# Minibinder replacements against acyl-CoA thioesterase YbgC

Target, acyl-CoA thioesterase YbgC: MSDAMPANAGNPFQWPVRVYWEDTDAGGVVYHASYLRFMERARSEWLRAMGINQSLVKESTGLAFLVREMQIDFLRAALLDDELSVSVEIKERRAASILFAQTIRRADGAELIRAKVRVACVDIHRMRPVQIPADLIPGLPPKN

Starting binder: HFKLTLKASGDDDDGGDVKGMLLNNLFIELMEIFEKFFSKVKALLEKSGKFDEEKYEKIYQSFFEKLQKVYEKMNKILN

Structure prediction before any mutation:
């Protein structure tokens, strides 16, 4: 079952991804945009593993997390049928934002993607960033 | 090696500019739309034999429809 690993258990949270045709060009090479989706899924599953359902949070509080900034190094390509592991690690927490470090590795250990992604907590009705509520995400590090 | 950097522009508090964040998300959608379009056209052009105009028109129409949806989303953000 160890498909996903909890954050801060000695290894960053990991989320498995199998590459399918829909993720790739006609030659079976993963599109650059597909990696961004894999990373977003991993962050969503990280939240889910902590007991957070994003649709319920949005409905009950009007809050959503939006990507404010990302820096991505595309080091090696993934191919059709590859088994990938997408990591999620919190590097920094601010009042209204979280900086994640993420990598994507192939099952053979090769590092394919290295990224930093900053997400902001946003009130979608007011269209403003807001402070992350203190009890929204258990286990967040103290504010920087 | 290829590097991508995206940052929301505008008024900088801790969270940044929400319109900029939403526009950056649309840029990511555009990346995918263009990558898929060019990949499908490249595959069509690399096949031997007569150019399949009907298949090209289907590929182009799908691409155009996706672009129209992004344009509509962009207008909602900006207006």
């Amino acid at each position: 079952m160890s498909d996903a690993m909890p954050a801060n258990a000695g290894n960053p949270f990991q989320w498995p991804v199998r590459v399918y045709w829909e993720d790739t060009d006609a030659g079976g090479v993963v599109y650059h945009a597909s990696y961004l989706r894999f990373m977003e899924r991993a962050r969503s599953e990280w939240l889910r593993a902590m007991g957070i359902n994003q649709s319920l949070v949005k409905e009950s509080t009007g809050l959503a997390f939006l990507v404010r900034e990302m820096q991505i190094d595309f080091l090696r390509a993934a191919l059709l049928d590859d088994e990938l592991s997408v990591s999620v690690e919190i590097k920094e927490r601010r009042a209204a934002s979280i900086l994640f470090a993420q990598t994507i590795r192939r099952a053979d250990g090769a590092e394919l993607i290295r990224a930093k992604v900053r997400v902001a907590c946003v009130d979608i009705h007011r269209m403003r960033p807001v402070q992350i509520p203190a009890d929204l995400i258990p286990g967040l590090p103290p504010k920087n | 090696h290829f590097k991508l950097t995206l940052k929301a522009s505008g008024d900088d508090d801790d969270g940044g500019d929400v319109k900029g964040m939403l526009l950056n998300n649309l840029f990511i959608e555009l990346m995918e739309i263009f990558e898929k379009f060019f990949s499908k056209v490249k595959a069509l052009l690399e096949k031997s034999g007569k150019f399949d105009e009907e298949k090209y028109e289907k590929i182009y129409q799908s691409f155009f429809e996706k672009l129209q949806k992004v344009y509509e989303k962009m207008n909602k953000i900006l207006n």

All structures and binding changes here are computed predictions, and none is confirmed by measurement.

## Isoleucine in place of Asn24

This replacement in the binder's first helix is predicted to stabilize the complex. Asn24 only grazes target Arg68, whereas isoleucine packs against both Val67 and Arg68. A branched hydrocarbon probably suits the valine and the nonpolar stem of the arginine better than an amide does. The mutant becomes the incumbent, the design carried forward.

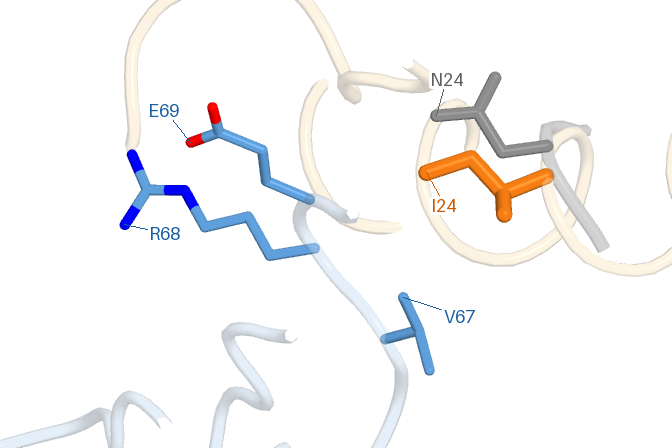
Isoleucine (orange) in place of binder Asn24 (gray), with target Val67, Arg68 and Glu69 (blue). Here and below, any dashes link polar atoms that lie close in one sampled model; the description keeps to bonds found in a majority of the models.

## Glutamine in place of Glu46, glutamate in place of Lys50, tyrosine in place of Phe64

The mutant is level with the incumbent by the score and is set aside. These binder positions lie in the first helix, a loop and the second helix, respectively. None makes steady contact with the target before or after, which may explain the indifference.

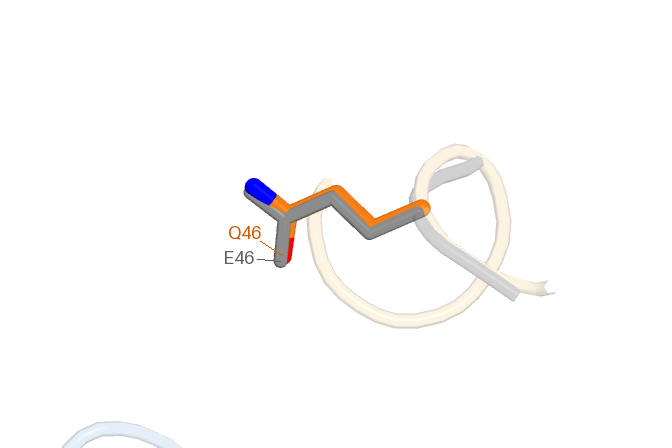
Glutamine in place of binder Glu46, with no target residue near enough to draw.

## Isoleucine in place of Phe2, lysine in place of Met21, valine in place of Glu32

The calculation strongly disfavors this mutant, and the incumbent stays. In the incumbent, binder Phe2, on the strand, packs against target His32 and Phe74. From the first helix, Met21 rests on target Leu66, Val67, Arg68, Ala120 and Val122, while Glu32 forms a salt bridge with target Arg37.

The mutant cannot be placed reliably on the target, so its contacts are unknown. Burying lysine's charge in a largely nonpolar patch is a plausible cause, but the three effects cannot be separated.

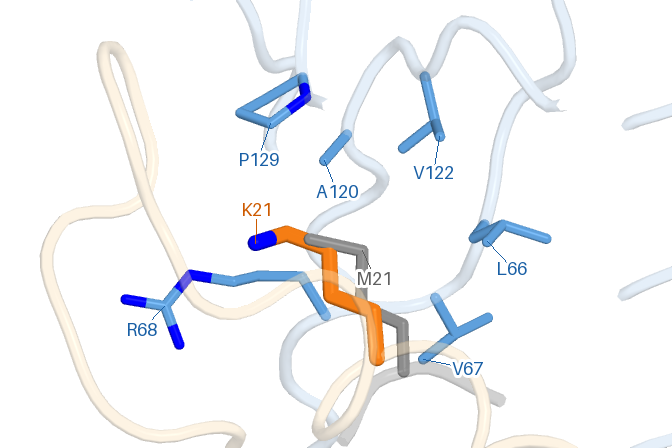
Lysine in place of binder Met21, with target Leu66, Val67, Arg68, Ala120, Val122 and Pro129.

## Valine in place of Ile28

Predicted binding is essentially unchanged, and isoleucine is retained. Both side chains reach from the binder's first helix to pack on target Leu36, so this hydrophobic contact seems to tolerate one carbon fewer.

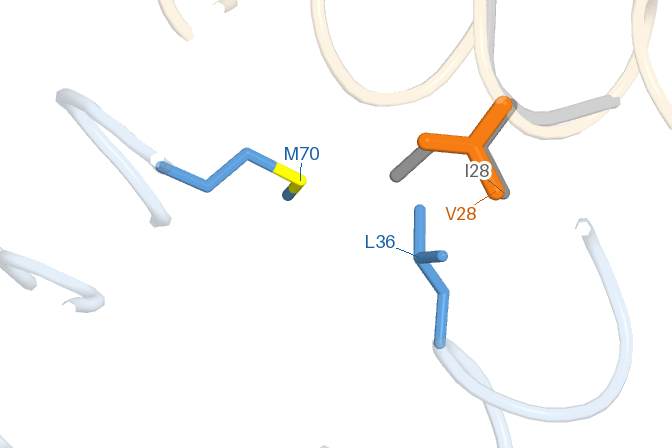
Valine in place of binder Ile28, with target Leu36 and Met70.

## Asparagine in place of Ile24, valine in place of Ile28 and Ile33

This combination in the binder's first helix is far inferior by the score and is dropped. Asn24 gives up the packing on target Val67 and hardly reaches Arg68. Val28 still meets target Leu36, and binder position 33 has no steady target contact in either form. The loss at 24 probably contributes, though the contacts do not explain the size of the decline. The smaller valines might also loosen the binder's own packing.

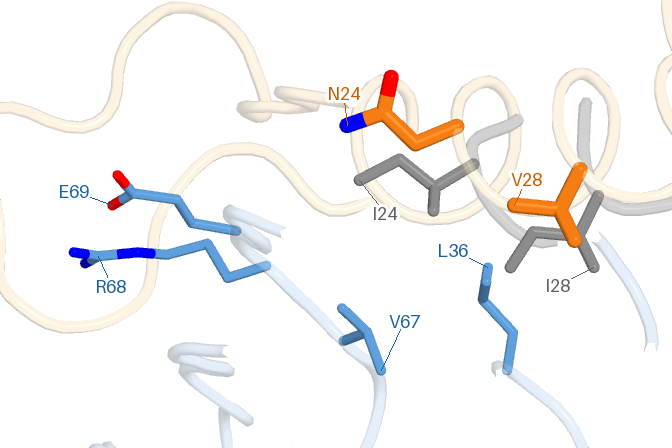
Valine in place of binder Ile28 and asparagine in place of Ile24, with target Leu36, Val67, Arg68 and Glu69.

## Arginine in place of Lys3, serine in place of Ala8, arginine in place of Glu35

Predicted binding is weaker, so the incumbent stands. On the binder strand, Arg3 turns a packing contact with target Asp73 into a salt bridge. In the following loop, Ser8 lacks the backbone hydrogen bond that Ala8 makes with target Arg68.

Glu35, in the binder's first helix, hydrogen-bonds to target His32 and to the backbone of His32 and Ala33. Arginine trades these for a bond to the backbone of target Glu22 and brings positive charge close to target Arg37. The lost bonds and the repulsion may together outweigh the gains.

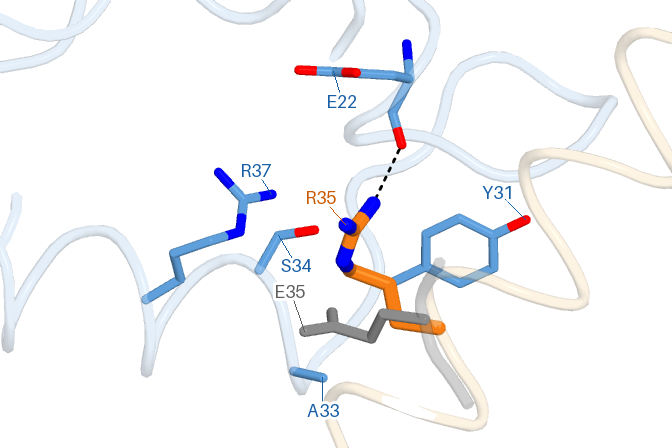
Arginine in place of binder Glu35, with the old binder overlaid on the new pose, near target Glu22, Tyr31, Ala33, Ser34 and Arg37.

## Valine in place of Ile77

The replacement is computed to be neutral and is not kept. Near the end of the binder's second helix, neither side chain has a lasting contact with the target.

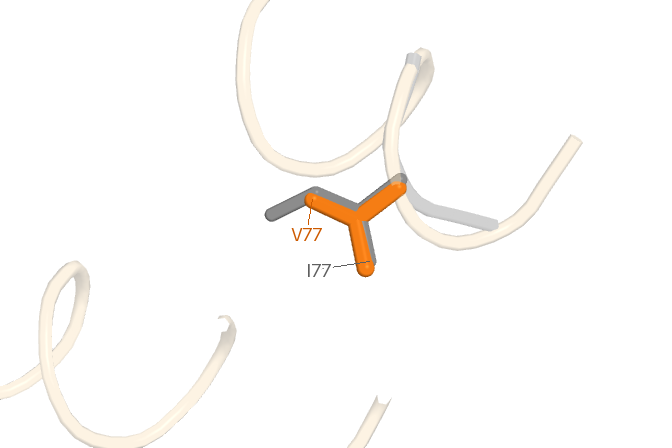
Valine in place of binder Ile77, with no target residue within drawing range.

## Glutamine in place of Met31

This replacement is predicted to destabilize the complex, and methionine stays. Met31, in the binder's first helix, packs on target His32 and Ala33, which glutamine only brushes. The two are similar in length, so the likely difficulty is a polar amide where a nonpolar surface fits better.

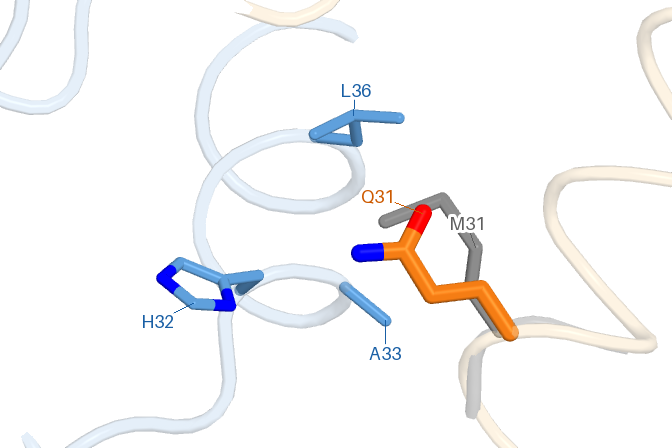
Glutamine in place of binder Met31, with target His32, Ala33 and Leu36.

## Leucine in place of Glu32

The calculation shows no real preference, leaving the incumbent in place. Binder Glu32 packs on target Ala33 and pairs with Arg37. Leucine loses the salt bridge, keeps the Ala33 contact and adds target Tyr31. The added packing may offset the lost charge pair, or the bridge may be worth little.

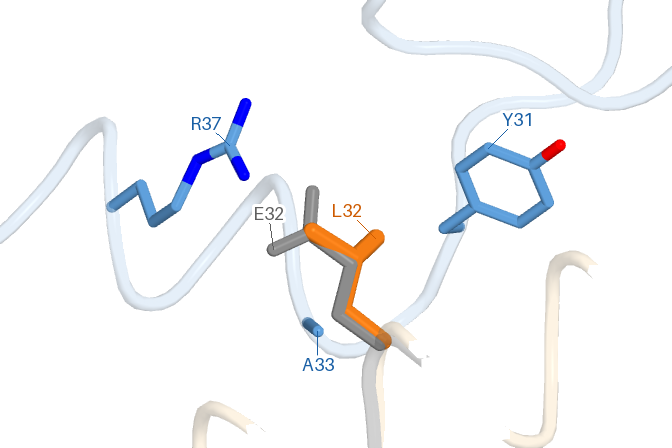
Leucine in place of binder Glu32, with target Tyr31, Ala33 and Arg37.

## Proline in place of Asn25, aspartate in place of Glu29, glutamine in place of Glu46

These replacements in the binder's first helix are together computed to be favorable, and the mutant becomes the incumbent. Glu29 has no steady target contact, but the shorter aspartate forms a salt bridge with target Arg37. Positions 25 and 46 make no stable target contact before or after, although proline restricts the backbone and could alter the shape of the helix. The salt bridge is an appealing explanation, but no replacement is tested alone, so the credit is shared.

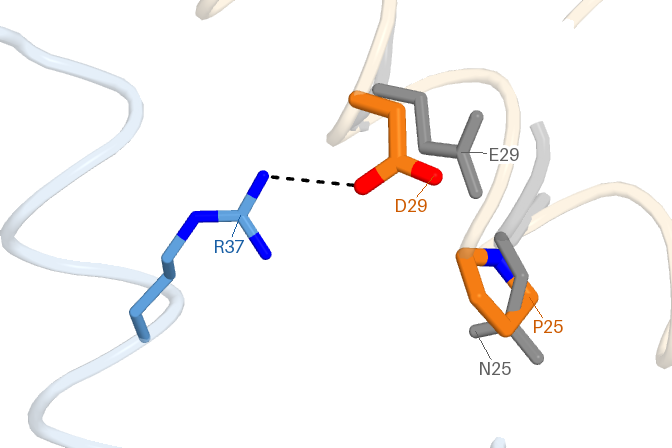
Aspartate in place of binder Glu29 and proline in place of Asn25, with target Arg37.

## Isoleucine in place of Met31

The mutant ties with the incumbent by the score and is not adopted. Binder Ile31 keeps the packing on target Ala33 but loses His32. Compared with the glutamine result, this suggests that nonpolar character matters more here than exact shape.

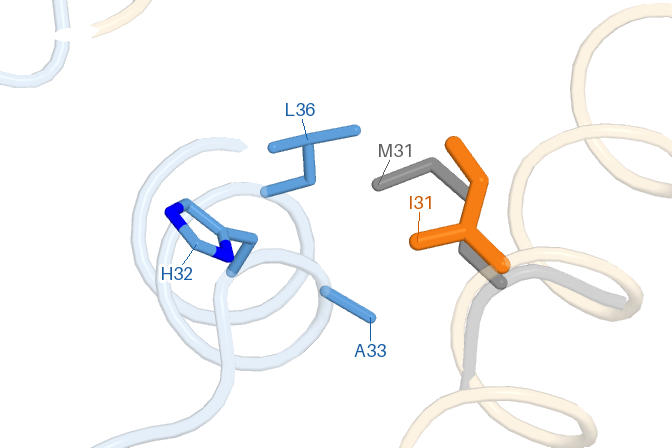
Isoleucine in place of binder Met31, with target His32, Ala33 and Leu36.

## Tryptophan in place of Ala8, glutamate in place of Gly15, leucine in place of Ser39

The calculation disfavors this mutant, and it is discarded. In the binder loop, bulky Trp8 loses alanine's packing and backbone hydrogen bond with target Arg68, while position 15 swaps a glancing contact with target Pro129 for one with Met127. In the first helix, Leu39 still packs on target Asp25 and Tyr31, but has no hydroxyl to bond to the Ala26 backbone. Binder Glu35 also loses its bond to target Ala33. Any of these losses could contribute.

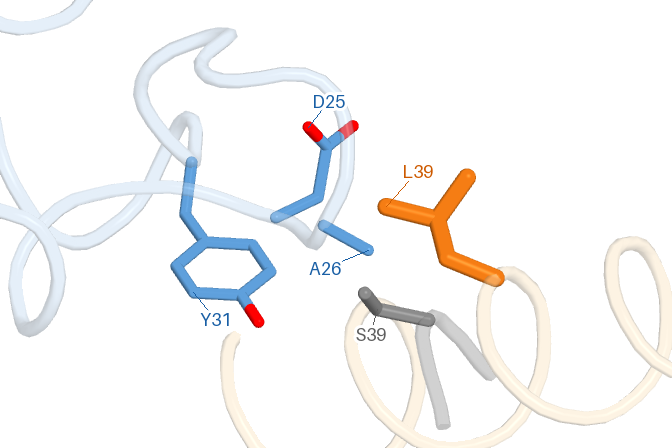
Leucine in place of binder Ser39, with target Asp25, Ala26 and Tyr31.

## Asparagine in place of Ile24

Restoring the binder's original residue gives weaker predicted binding, so isoleucine remains. Asparagine now hydrogen-bonds to the backbone of target Val67, but the packing on Val67 and Arg68 is gone. Nonpolar contact appears to be worth more here than that bond.

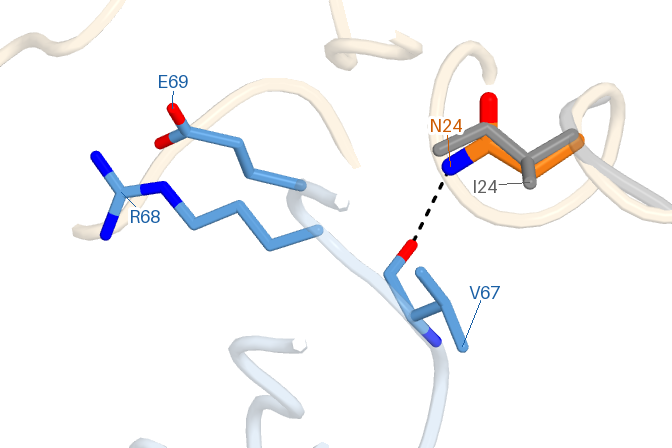
Asparagine in place of binder Ile24, with target Val67, Arg68 and Glu69.

## Arginine in place of Lys7, aspartate in place of Glu32, arginine in place of Lys36

This charge-preserving set is computed to make little difference and is not carried forward. On the binder strand, Arg7 adds a salt bridge to target Glu69. In the first helix, Asp32 keeps the bridge to target Arg37, and Arg36 stays on target Tyr31 while bonding to the Glu22 backbone. However, binder Ser39 loses its hold on target Asp25 and Ala26, so gains and losses may cancel.

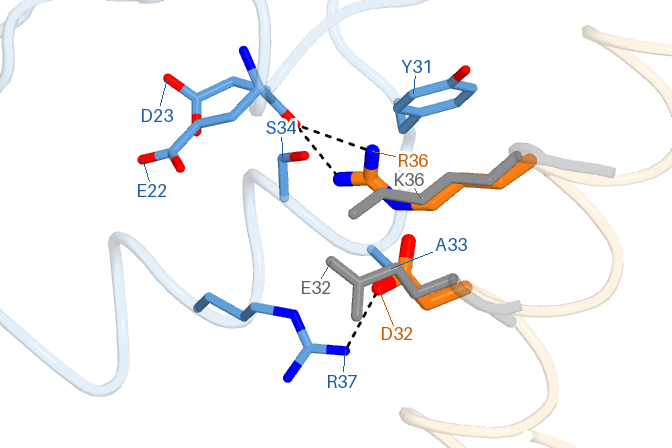
Arginine in place of binder Lys36 and aspartate in place of Glu32, with target Glu22, Asp23, Tyr31, Ala33, Ser34 and Arg37.

## Phenylalanine in place of Leu22, lysine in place of Glu35, arginine in place of Ser39

These changes to the binder's first helix are predicted to destabilize the complex greatly, and none is kept. Phe22 packs on target Leu66 and Met127 as leucine does. Lys35 loses all of glutamate's contacts with target Tyr31, His32 and Ala33, and Arg39 retains only target Asp25, losing Tyr31 and the bond to Ala26. The loss of this hydrogen-bonded cluster is the likeliest cause, although each replacement's share is unknown.

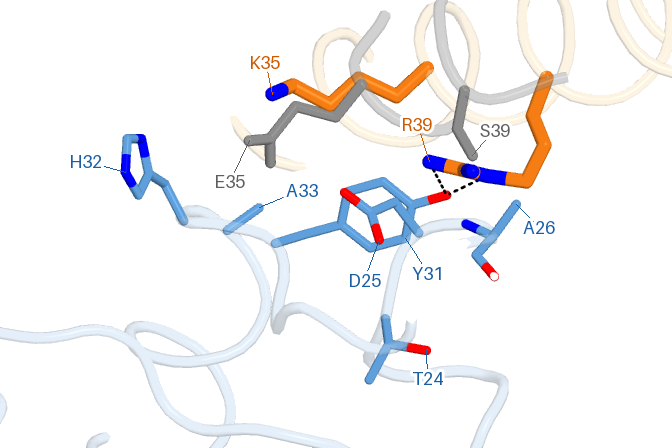
Arginine in place of binder Ser39 and lysine in place of Glu35, with target Thr24, Asp25, Ala26, Tyr31, His32 and Ala33.

## Alanine in place of Gly15

Predicted binding stays about the same, and glycine is retained. In the binder loop, Gly15 only skims target Pro129 and alanine has no steady contact, so little seems to depend on this position.

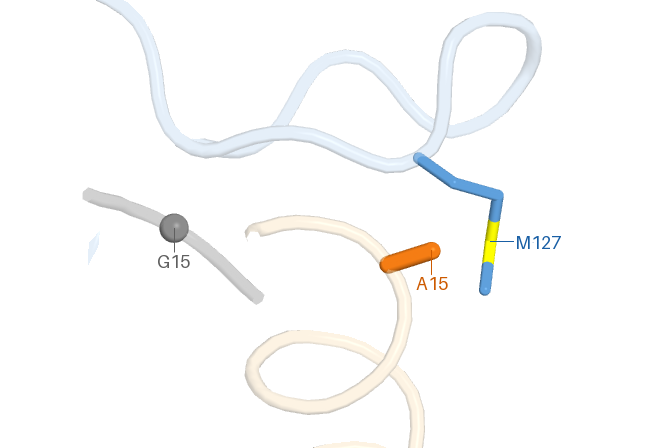
Alanine in place of binder Gly15, with the old binder overlaid on the new pose, near target Met127.

## Methionine in place of Glu35

The mutant is inferior by the score, and the incumbent holds. Binder Met35 still packs on target Tyr31 but loses the His32 packing and the hydrogen bonds to His32 and Ala33. A carboxylate accepts bonds from backbone amides far better than methionine can. This lone replacement suggests that glutamate's bonds matter, consistent with the arginine and lysine mutants.

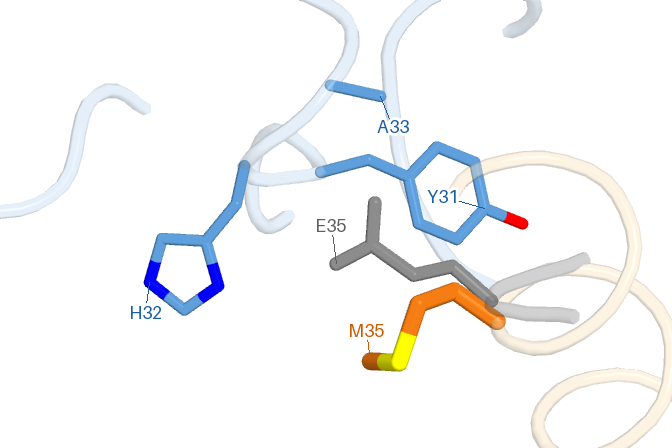
Methionine in place of binder Glu35, with target Tyr31, His32 and Ala33.

## The final design and what YbgC favors

The best design carries Ile24, Pro25, Asp29 and Gln46. It is far superior to the starting binder by the score, and its interface is predicted with confidence.

Final binder: HFKLTLKASGDDDDGGDVKGMLLIPLFIDLMEIFEKFFSKVKALLQKSGKFDEEKYEKIYQSFFEKLQKVYEKMNKILN

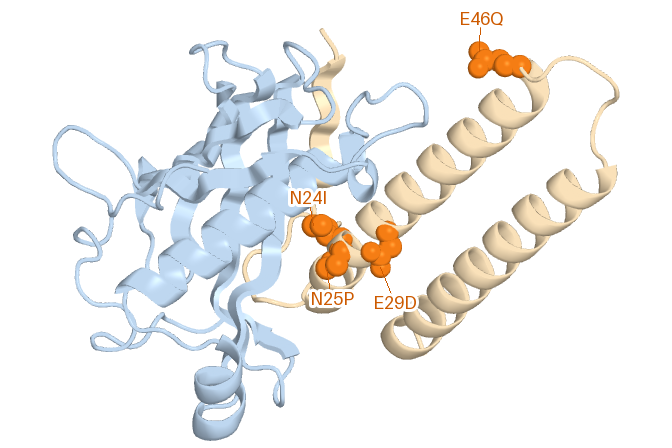
The final complex, with the target pale blue, the binder pale orange and side chains that differ from the start as orange spheres.

The predictions favor a binder strand that pairs with the target backbone through Phe2, Leu4, Leu6 and Ala8, opposite target Phe74, Ile72, Met70 and Arg68. Beside it, they favor a nonpolar helix face: binder Val18, Met21 and Leu22 around target Leu66, Val122 and Met127, Ile24 on target Val67 and Arg68, isoleucine or valine at 28 on target Leu36, and methionine or isoleucine at 31 on target Ala33.

The best-supported polar feature is binder Glu35, bonding to target His32 and Ala33, with a small hydroxyl at binder 39 reaching target Ala26. Acidic residues at binder 29 and 32 complement target Arg37, though leucine serves equally at 32.

The calculation argues against polar amides at binder 24 and 31 and against losing the carboxylate at 35. Lysine at 21, replacements of Ala8 and large residues at 39 also warrant caution, although they appear only in combined mutants.